# Nanobody mutations against a DUF6673 domain-containing protein

Target, a DUF6673 domain-containing protein from Lachnospiraceae: MKQIKVKILGVELESPLLNPEIAKHYEEGLLTVVKKSHQAQTCKSNSESIKMMCSSVIEFIDDVFGAGSAKRVLGDDTDLLTCLDAFEELSEIYEKQVNLLIEEKYEQVKKKAEIKDGN

Starting nanobody, numbered sequentially like the target: QVQLVETGGGLVQPGGSLRLSCAASGFTFRILYSGWARQVPGKGLEWVSYILFASVRLYQDSVKGRFTISRDNAKSTVYLQMNSLKPEDTAVYYCATNYLDLDTYVFETSWGQGTQVTVSS

Co-folded model of the target and the binder:
């Protein structure tokens, strides 16, 4: 499977994001983090809710990009706001990064076809 | 607290269209997702569609292909374009926003007051 490179908080990660099963796993992972944000509303303390949310983002990154990826993006010590910044970028990777790579490939193919047709 | 104002409901014939709007306002907060739920007569509350931040769009199976959710970040407004409306879509539609309150660091969900959508011939 071809590896697709994306950047999260300036860190380059890769995953076979154009594989249908991986794309589905990514979509399910996004929903899991959202479900954790609802569970965080019922935590008895802020520290518990912060831990729950940070852990859910860490697990999501490692599930999509492989073990150790969250450590590369977030470091050994992280915080809720950094985790949410990462999660927002993760939610946008297809629209803002993967689709741009596809568009660049399409334009390259289009230019080659125009050269053949025009001369 | 985030305050939500819905507009765009009304009476429409089957096959018609409506566009719902939900404008969010309030103090310092960070939105995780915004979306729509509906209260169908004789049934409970059910999620219709939501948008994670401004990108990932999710739909209940019964509305896929007919409803489109979108977000205008500049206006802090979420839209639900409802096409090919059916009598079973008759409900009170509520806007909801899940967010982090940046003053308290508590996750909250705010709800609008609801707007009636009636699909009847």
């Amino acid at each position: 499977m071809k590896q697709i490179k994306v950047k999260i908080l300036g860190v380059e990660l890769e995953s076979p994001l154009l594989n249908p099963e991986i794309a589905k796993h990514y979509e399910e992972g996004l929903l899991t983090v959202v479900k954790k944000s609802h569970q965080a509303q019922t935590c008895k303390s802020n520290s518990e809710s912060i831990k729950m949310m940070c852990s859910s983002v860490i697990e999501f990154i490692d599930d999509v990009f492989g073990a150790g990826s969250a450590k590369r993006v977030l470091g050994d010590d992280t915080d809720l706001l950094t985790c949410l910044d990462a999660f927002e970028e993760l939610s946008e990777i297809y629209e803002k990064q993967v689709n741009l790579l596809i568009e660049e490939k399409y334009e390259q193919v289009k230019k080659k076809a125009e050269i053949k047709d025009g001369n | 607290q985030v305050q939500l104002v819905e507009t765009g409901g009304g009476l429409v014939q089957p096959g018609g269209s409506l566009r719902l709007s939900c404008a969010a306002s309030g103090f310092t907060f960070r939105i995780l997702y915004s979306g729509w739920a509906r209260q169908v007569p004789g049934k409970g509350l059910e999620w219709v569609s939501y948008i994670l931040f401004a990108s990932v769009r999710l739909y209940q199976d019964s509305v896929k292909g007919r409803f489109t959710i979108s977000r205008d970040n500049a206006k802090s407004t979420v839209y639900l374009q409802m096409n090919s409306l059916k009598p079973e879509d008759t409900a009170v539609y509520y806007c909801a926003t899940n967010y982090l309150d940046l003053d308290t660091y508590v996750f909250e969900t705010s709800w609008g007051q609801g707007t009636q959508v009636t699909v009847s011939s």

All structures here were computed, and the effect of each mutation was inferred from prediction rather than measured.

1. A54N/N98L gave a large predicted loss against the starting design, which remained the reference. In the nanobody, A54 in CDR2 had only grazed target E95, while N98 in CDR3 had hydrogen-bonded to target S37. Leucine cannot form that bond, but the variant had no reliable pose, and neither mutation could be blamed alone.

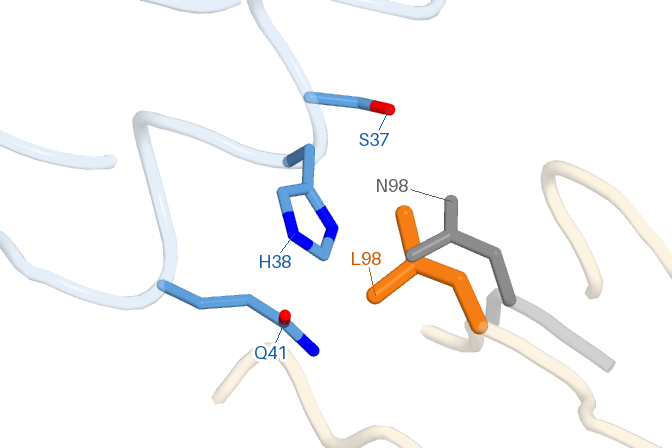
N98L near target S37, H38 and Q41, with the old side chain gray, the new one orange and target residues blue. In every panel, a dashed line is a polar contact in that particular model; the text follows the consensus of the predictions, so the two can differ.

2. F107H was expected to reduce affinity and was dropped. F107 in CDR3 had rested on target A40, M53 and L80, a nonpolar patch. The variant could not be placed with confidence, but histidine's smaller, polar ring would plausibly suit that surface less well.

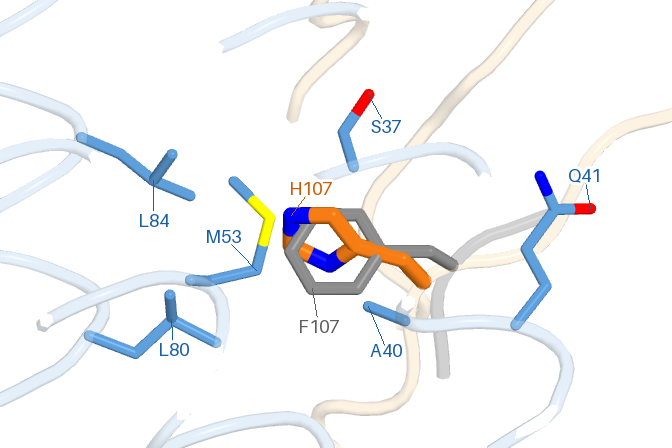
F107H among target S37, A40, Q41, M53, L80 and L84.

3. With F107V, computed binding went down, and the pose was again uncertain. Valine is nonpolar but probably too short to span the same patch. Together, the two substitutions suggested that this position needed both size and hydrophobicity, so phenylalanine stayed.

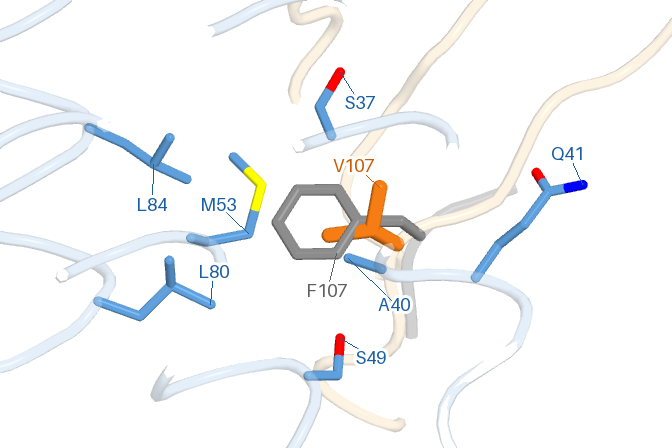
F107V with target A40, M53, L80 and their neighbors.

4. L58F produced a predicted gain and became the reference. This CDR2 position lay against target L31 both before and after. With no new partner to explain the gain, the likeliest reading was that a broad aromatic ring covered the target leucine better.

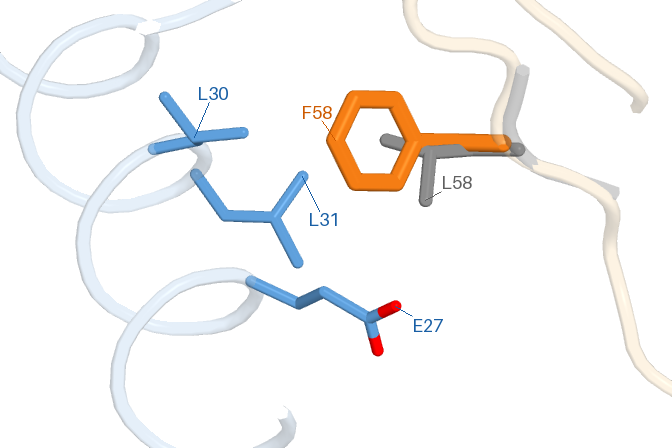
L58F beside target E27, L30 and L31.

5. L52I/Y105I left computed binding about level and was not kept. In CDR2, I52 retained leucine's contacts with target L30, V34 and F87 but lost S91. In CDR3, position 105 moved from target L81 to target I50, exchanging one aliphatic partner for another. Hydrogen bonds also appeared from nanobody S55 to target E95 and from nanobody N98 to target Q41, so gains and losses may have cancelled.

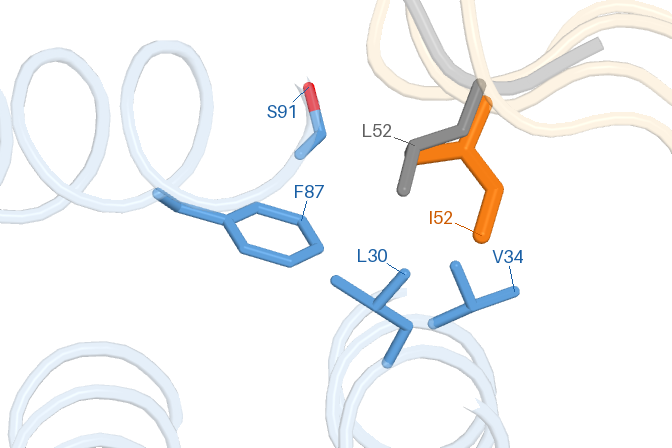
L52I with target L30, V34, F87 and S91.

6. For N98H the predicted effect was positive, and the mutation joined F58 in the reference. Histidine preserved the hydrogen bond to target S37 and added packing against target S37, H38 and Q41. Nanobody F107 also reached target S37, although nanobody T109 lost its hydrogen bonds to Q41. A flat, polar ring seemed to suit this polar stretch of helix because it could bond and cover surface at once.

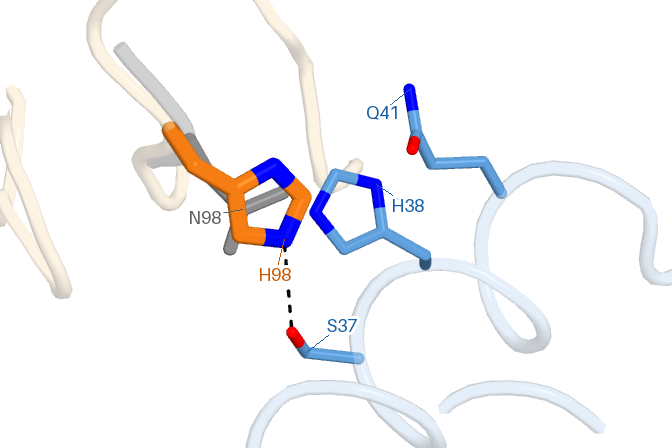
N98H alongside target S37, H38 and Q41.

7. F58V/H98N was expected to reduce affinity and was set aside. The short V58 hardly reached target L31, and N98 kept the bond to target S37 without histidine's packing. Nanobody T109 regained its bonds to target Q41, which evidently did not compensate. The result agreed with the earlier benefit of each ring, without showing which removal cost more.

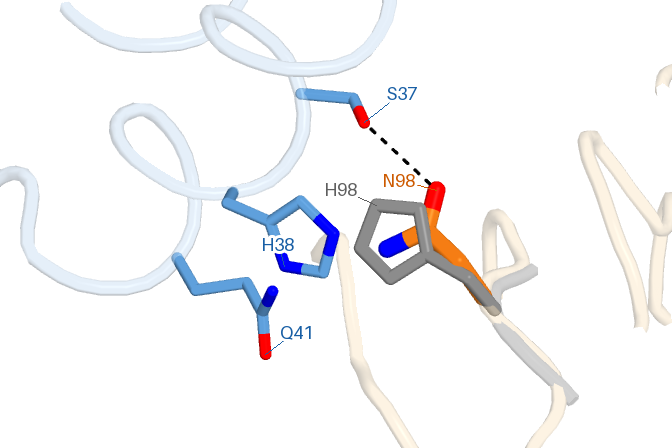
H98N alongside target S37, H38 and Q41.

8. L32Y brought a large predicted loss and was discarded. L32 in CDR1 had only brushed target S37, whereas tyrosine pressed against target V34, S37, L84 and F87. The added contacts did not explain the loss. Possibly the larger ring crowded the site or buried its hydroxyl without a partner.

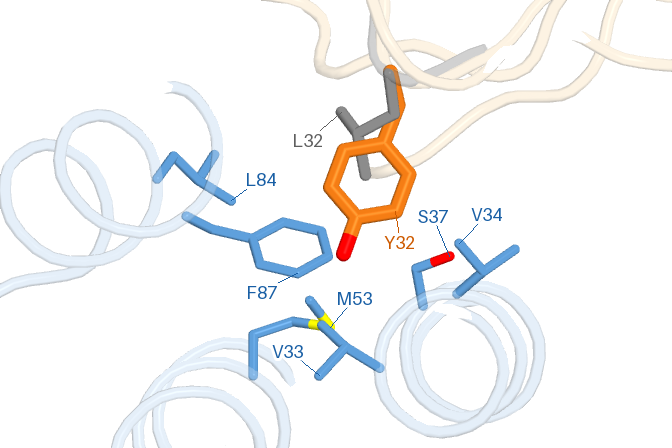
L32Y among target V33, V34, S37, M53, L84 and F87.

9. Computed binding went down sharply with L52H, so leucine stayed. Histidine still met target V34 and F87 but no longer L30 or S91. The effect extended to CDR3, where Y105 left target L81 and F107 left target S37. A polar ring on this largely hydrophobic surface probably disturbed how the nanobody sat.

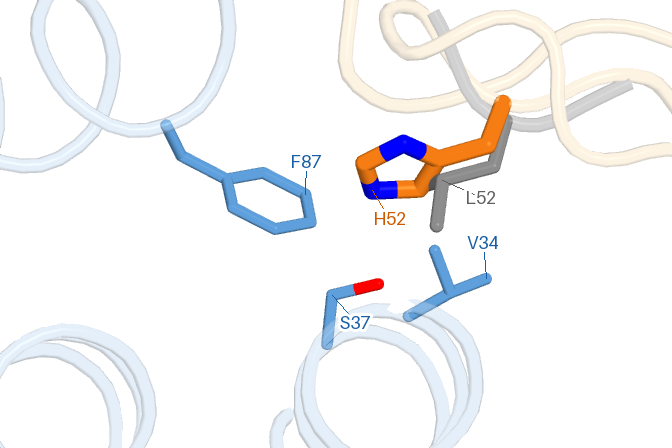
L52H with target V34, S37 and F87, the old binder laid onto the new pose.

10. R30T had a strongly negative predicted effect and was rejected. R30 in CDR1 had formed salt bridges with target D85 and E88, packed against target L84 and hydrogen-bonded to its backbone. Threonine made no lasting contact. Short and uncharged, it presumably could neither reach nor complement this acidic patch.

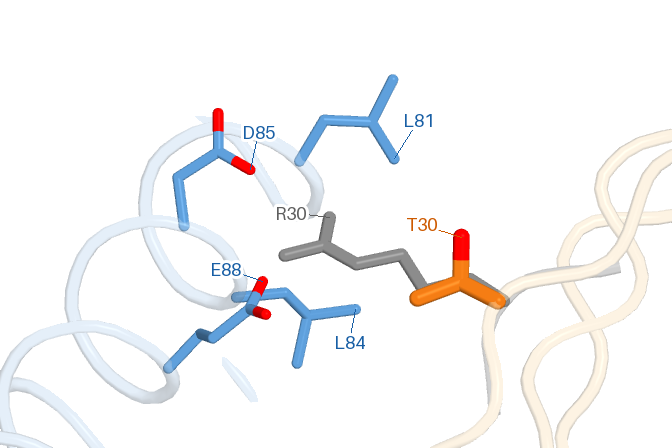
R30T near target L81, L84, D85 and E88.

11. L52M/T109S gave a predicted loss, leaving the reference unchanged. M52 kept target L30, V34 and F87 but lost S91, while position 109 in CDR3 stayed on the fringe of target H38 and Q41. I52 had also lost S91 without a net penalty, so the contacts gave no clear explanation. Methionine's flexibility may have mattered, but the two mutations were not separated.

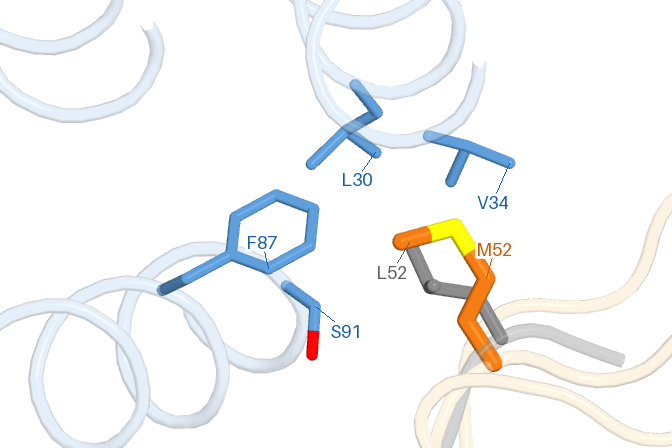
L52M with target L30, V34, F87 and S91.

12. Y33L made little difference to predicted affinity and was not adopted. Y33 in CDR1 had packed against target V34 and H38 and hydrogen-bonded to H38, whereas leucine scarcely reached either. New hydrogen bonds, from nanobody H98 and T109 to target Q41 and from nanobody S55 to the backbone of target S91, may have made up the difference.

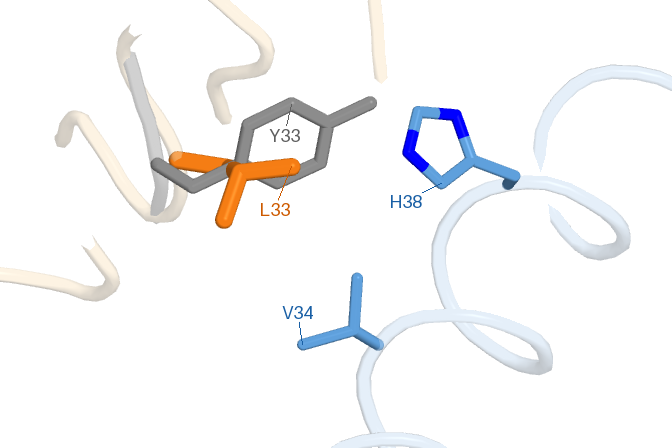
Y33L next to target V34 and H38.

13. The predicted effect of F53N was negative, and phenylalanine was retained. This CDR2 ring had lain across target F87, E88 and S91. Asparagine still met E88 and made a hydrogen bond to S91, but gave up F87. The new bond was apparently a poor exchange for packing between aromatic rings.

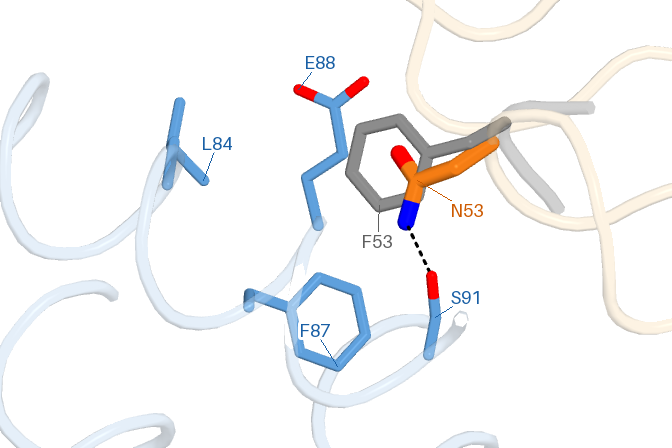
F53N with target L84, F87, E88 and S91.

14. T104M left computed binding essentially unchanged and was not carried forward. Both threonine and methionine at this CDR3 position only skimmed target N46. The longer hydrophobic side chain seemed to find nothing to cover.

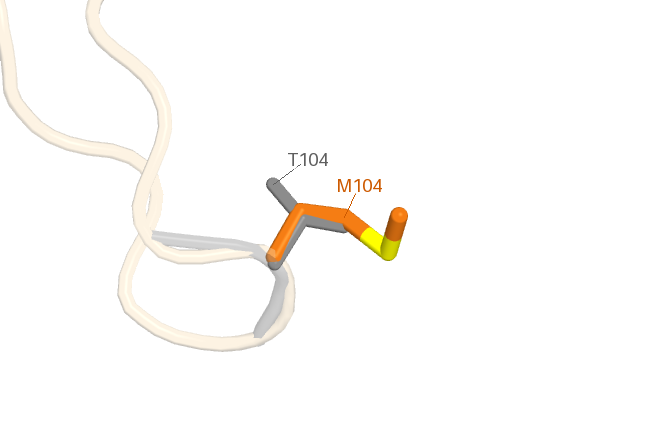
T104M, with no target residue close enough to be drawn.

15. V106S was neutral in the prediction, and the reference stood. V106 in CDR3 had made glancing contact with target N46, and serine had no consistent partner. The valine had probably contributed little to the interface.

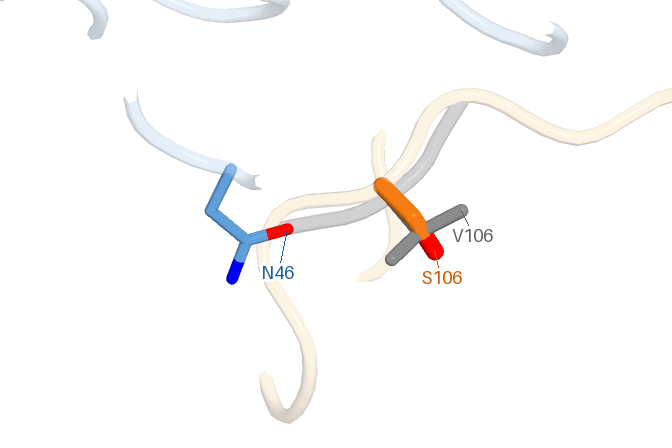
V106S near target N46.

16. With Y50N, predicted affinity held about steady, and the variant was not kept. Y50 in CDR2 had leaned on target L31, which asparagine no longer contacted, while nanobody S55 gained a hydrogen bond to the backbone of target S91. The tyrosine appeared dispensable, perhaps because nanobody F58 also covered L31.

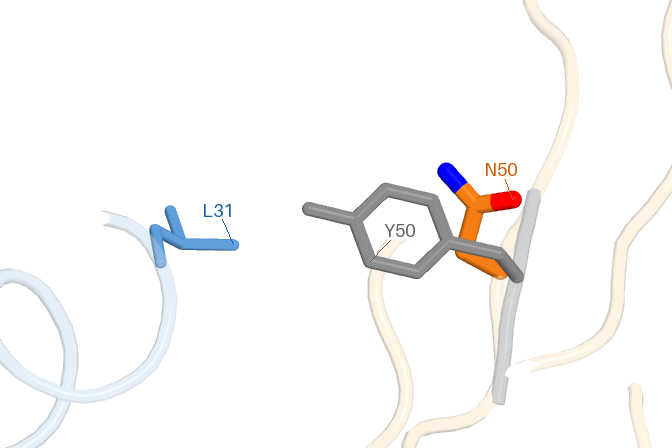
Y50N near target L31.

17. Computed binding went down with Y33F/F58Y, which was dropped. Lacking the hydroxyl, F33 lost both the hydrogen bond to target H38 and steady packing on V34 and H38. Y58 still lay against target L31. Since Y33L had been tolerated, losing the tyrosine contacts was not a sufficient explanation, and the added hydroxyl at nanobody position 58 may have contributed.

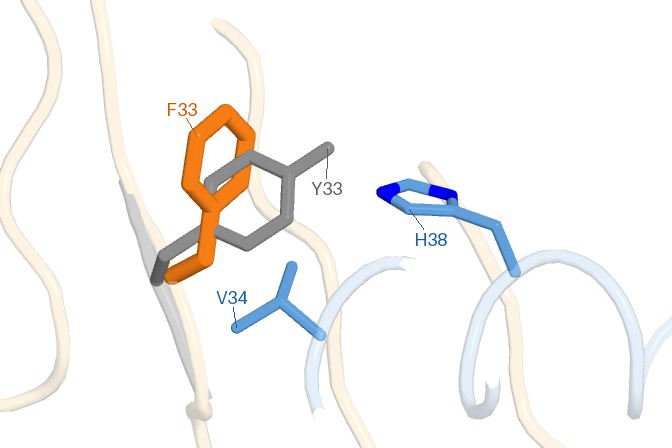
Y33F next to target V34 and H38.

18. H98Q resulted in a predicted loss, so histidine stayed. Glutamine hydrogen-bonded to target Q41 and to both the side chain and backbone of target S37, but packed only on S37. Nanobody F107 also lost its contact with S37. As with asparagine, an amide's hydrogen bonds apparently could not replace the ring's broader coverage.

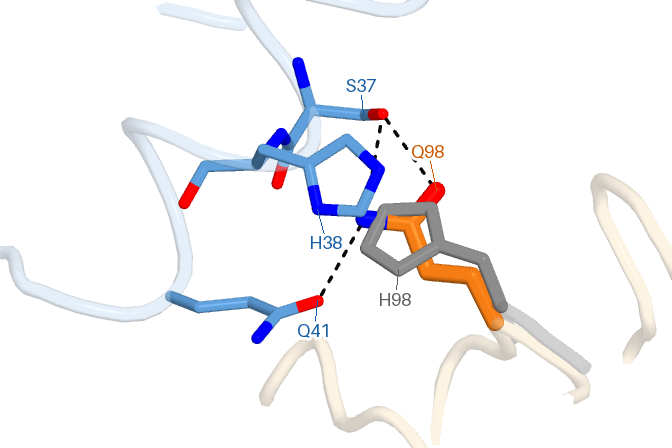
H98Q alongside target S37, H38 and Q41.

19. Y50I/A54K was expected to enhance affinity and became the reference. I50 gave up tyrosine's contact with target L31, and K54 came just within reach of target E88 and E92, where alanine had no steady partner. Nanobody F58 spread onto target E27 and L30, and nanobody S55 bonded to the backbone of target S91. A smaller residue at position 50 may have let F58 settle, and lysine may have complemented the acidic surface, but neither mutation was tested alone.

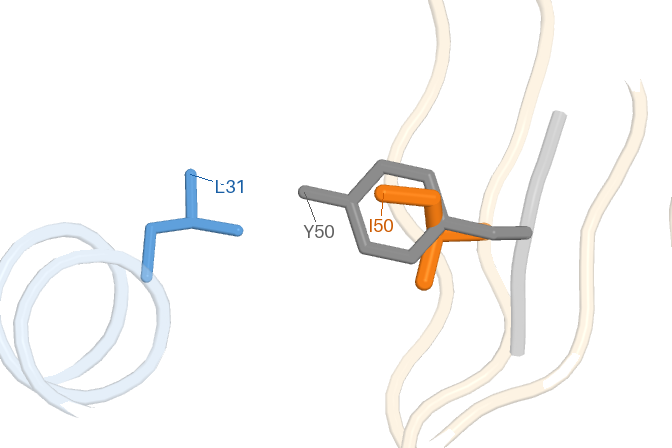
Y50I near target L31.

The best design overall carried Y50I/A54K/L58F/N98H, with a confidently modelled interface and a large predicted gain over the start.

Its sequence: QVQLVETGGGLVQPGGSLRLSCAASGFTFRILYSGWARQVPGKGLEWVSIILFKSVRFYQDSVKGRFTISRDNAKSTVYLQMNSLKPEDTAVYYCATHYLDLDTYVFETSWGQGTQVTVSS

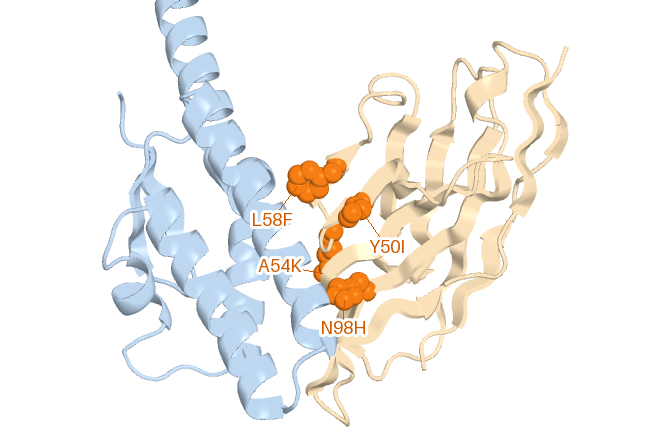
The whole final complex, with the target pale blue, the binder pale orange and side chains that differ from the start as orange spheres.

For this target, the predictions favored hydrophobic packing on the helices, combined with well-placed polar groups. On the nanobody, that meant leucine at 52 against target L30 and F87, and phenylalanines at 53 against target F87, at 58 against target L30 and L31, and at 107 against target A40, M53 and L80. They also favored arginine at 30 for target D85 and E88, and histidine at 98 to bond with target S37 while covering H38 and Q41. Lysine at 54 near the target's glutamates was supported only together with isoleucine at 50.

Nanobody positions 33, 50, 104 and 106 each tolerated a substitution. The predictions argued against removing the arginine at 30, enlarging position 32 to tyrosine, putting polar side chains at 52, 53 or 107, shrinking 107, or trading the ring at 98 for an amide. Extra contacts or hydrogen bonds alone did not ensure better computed binding.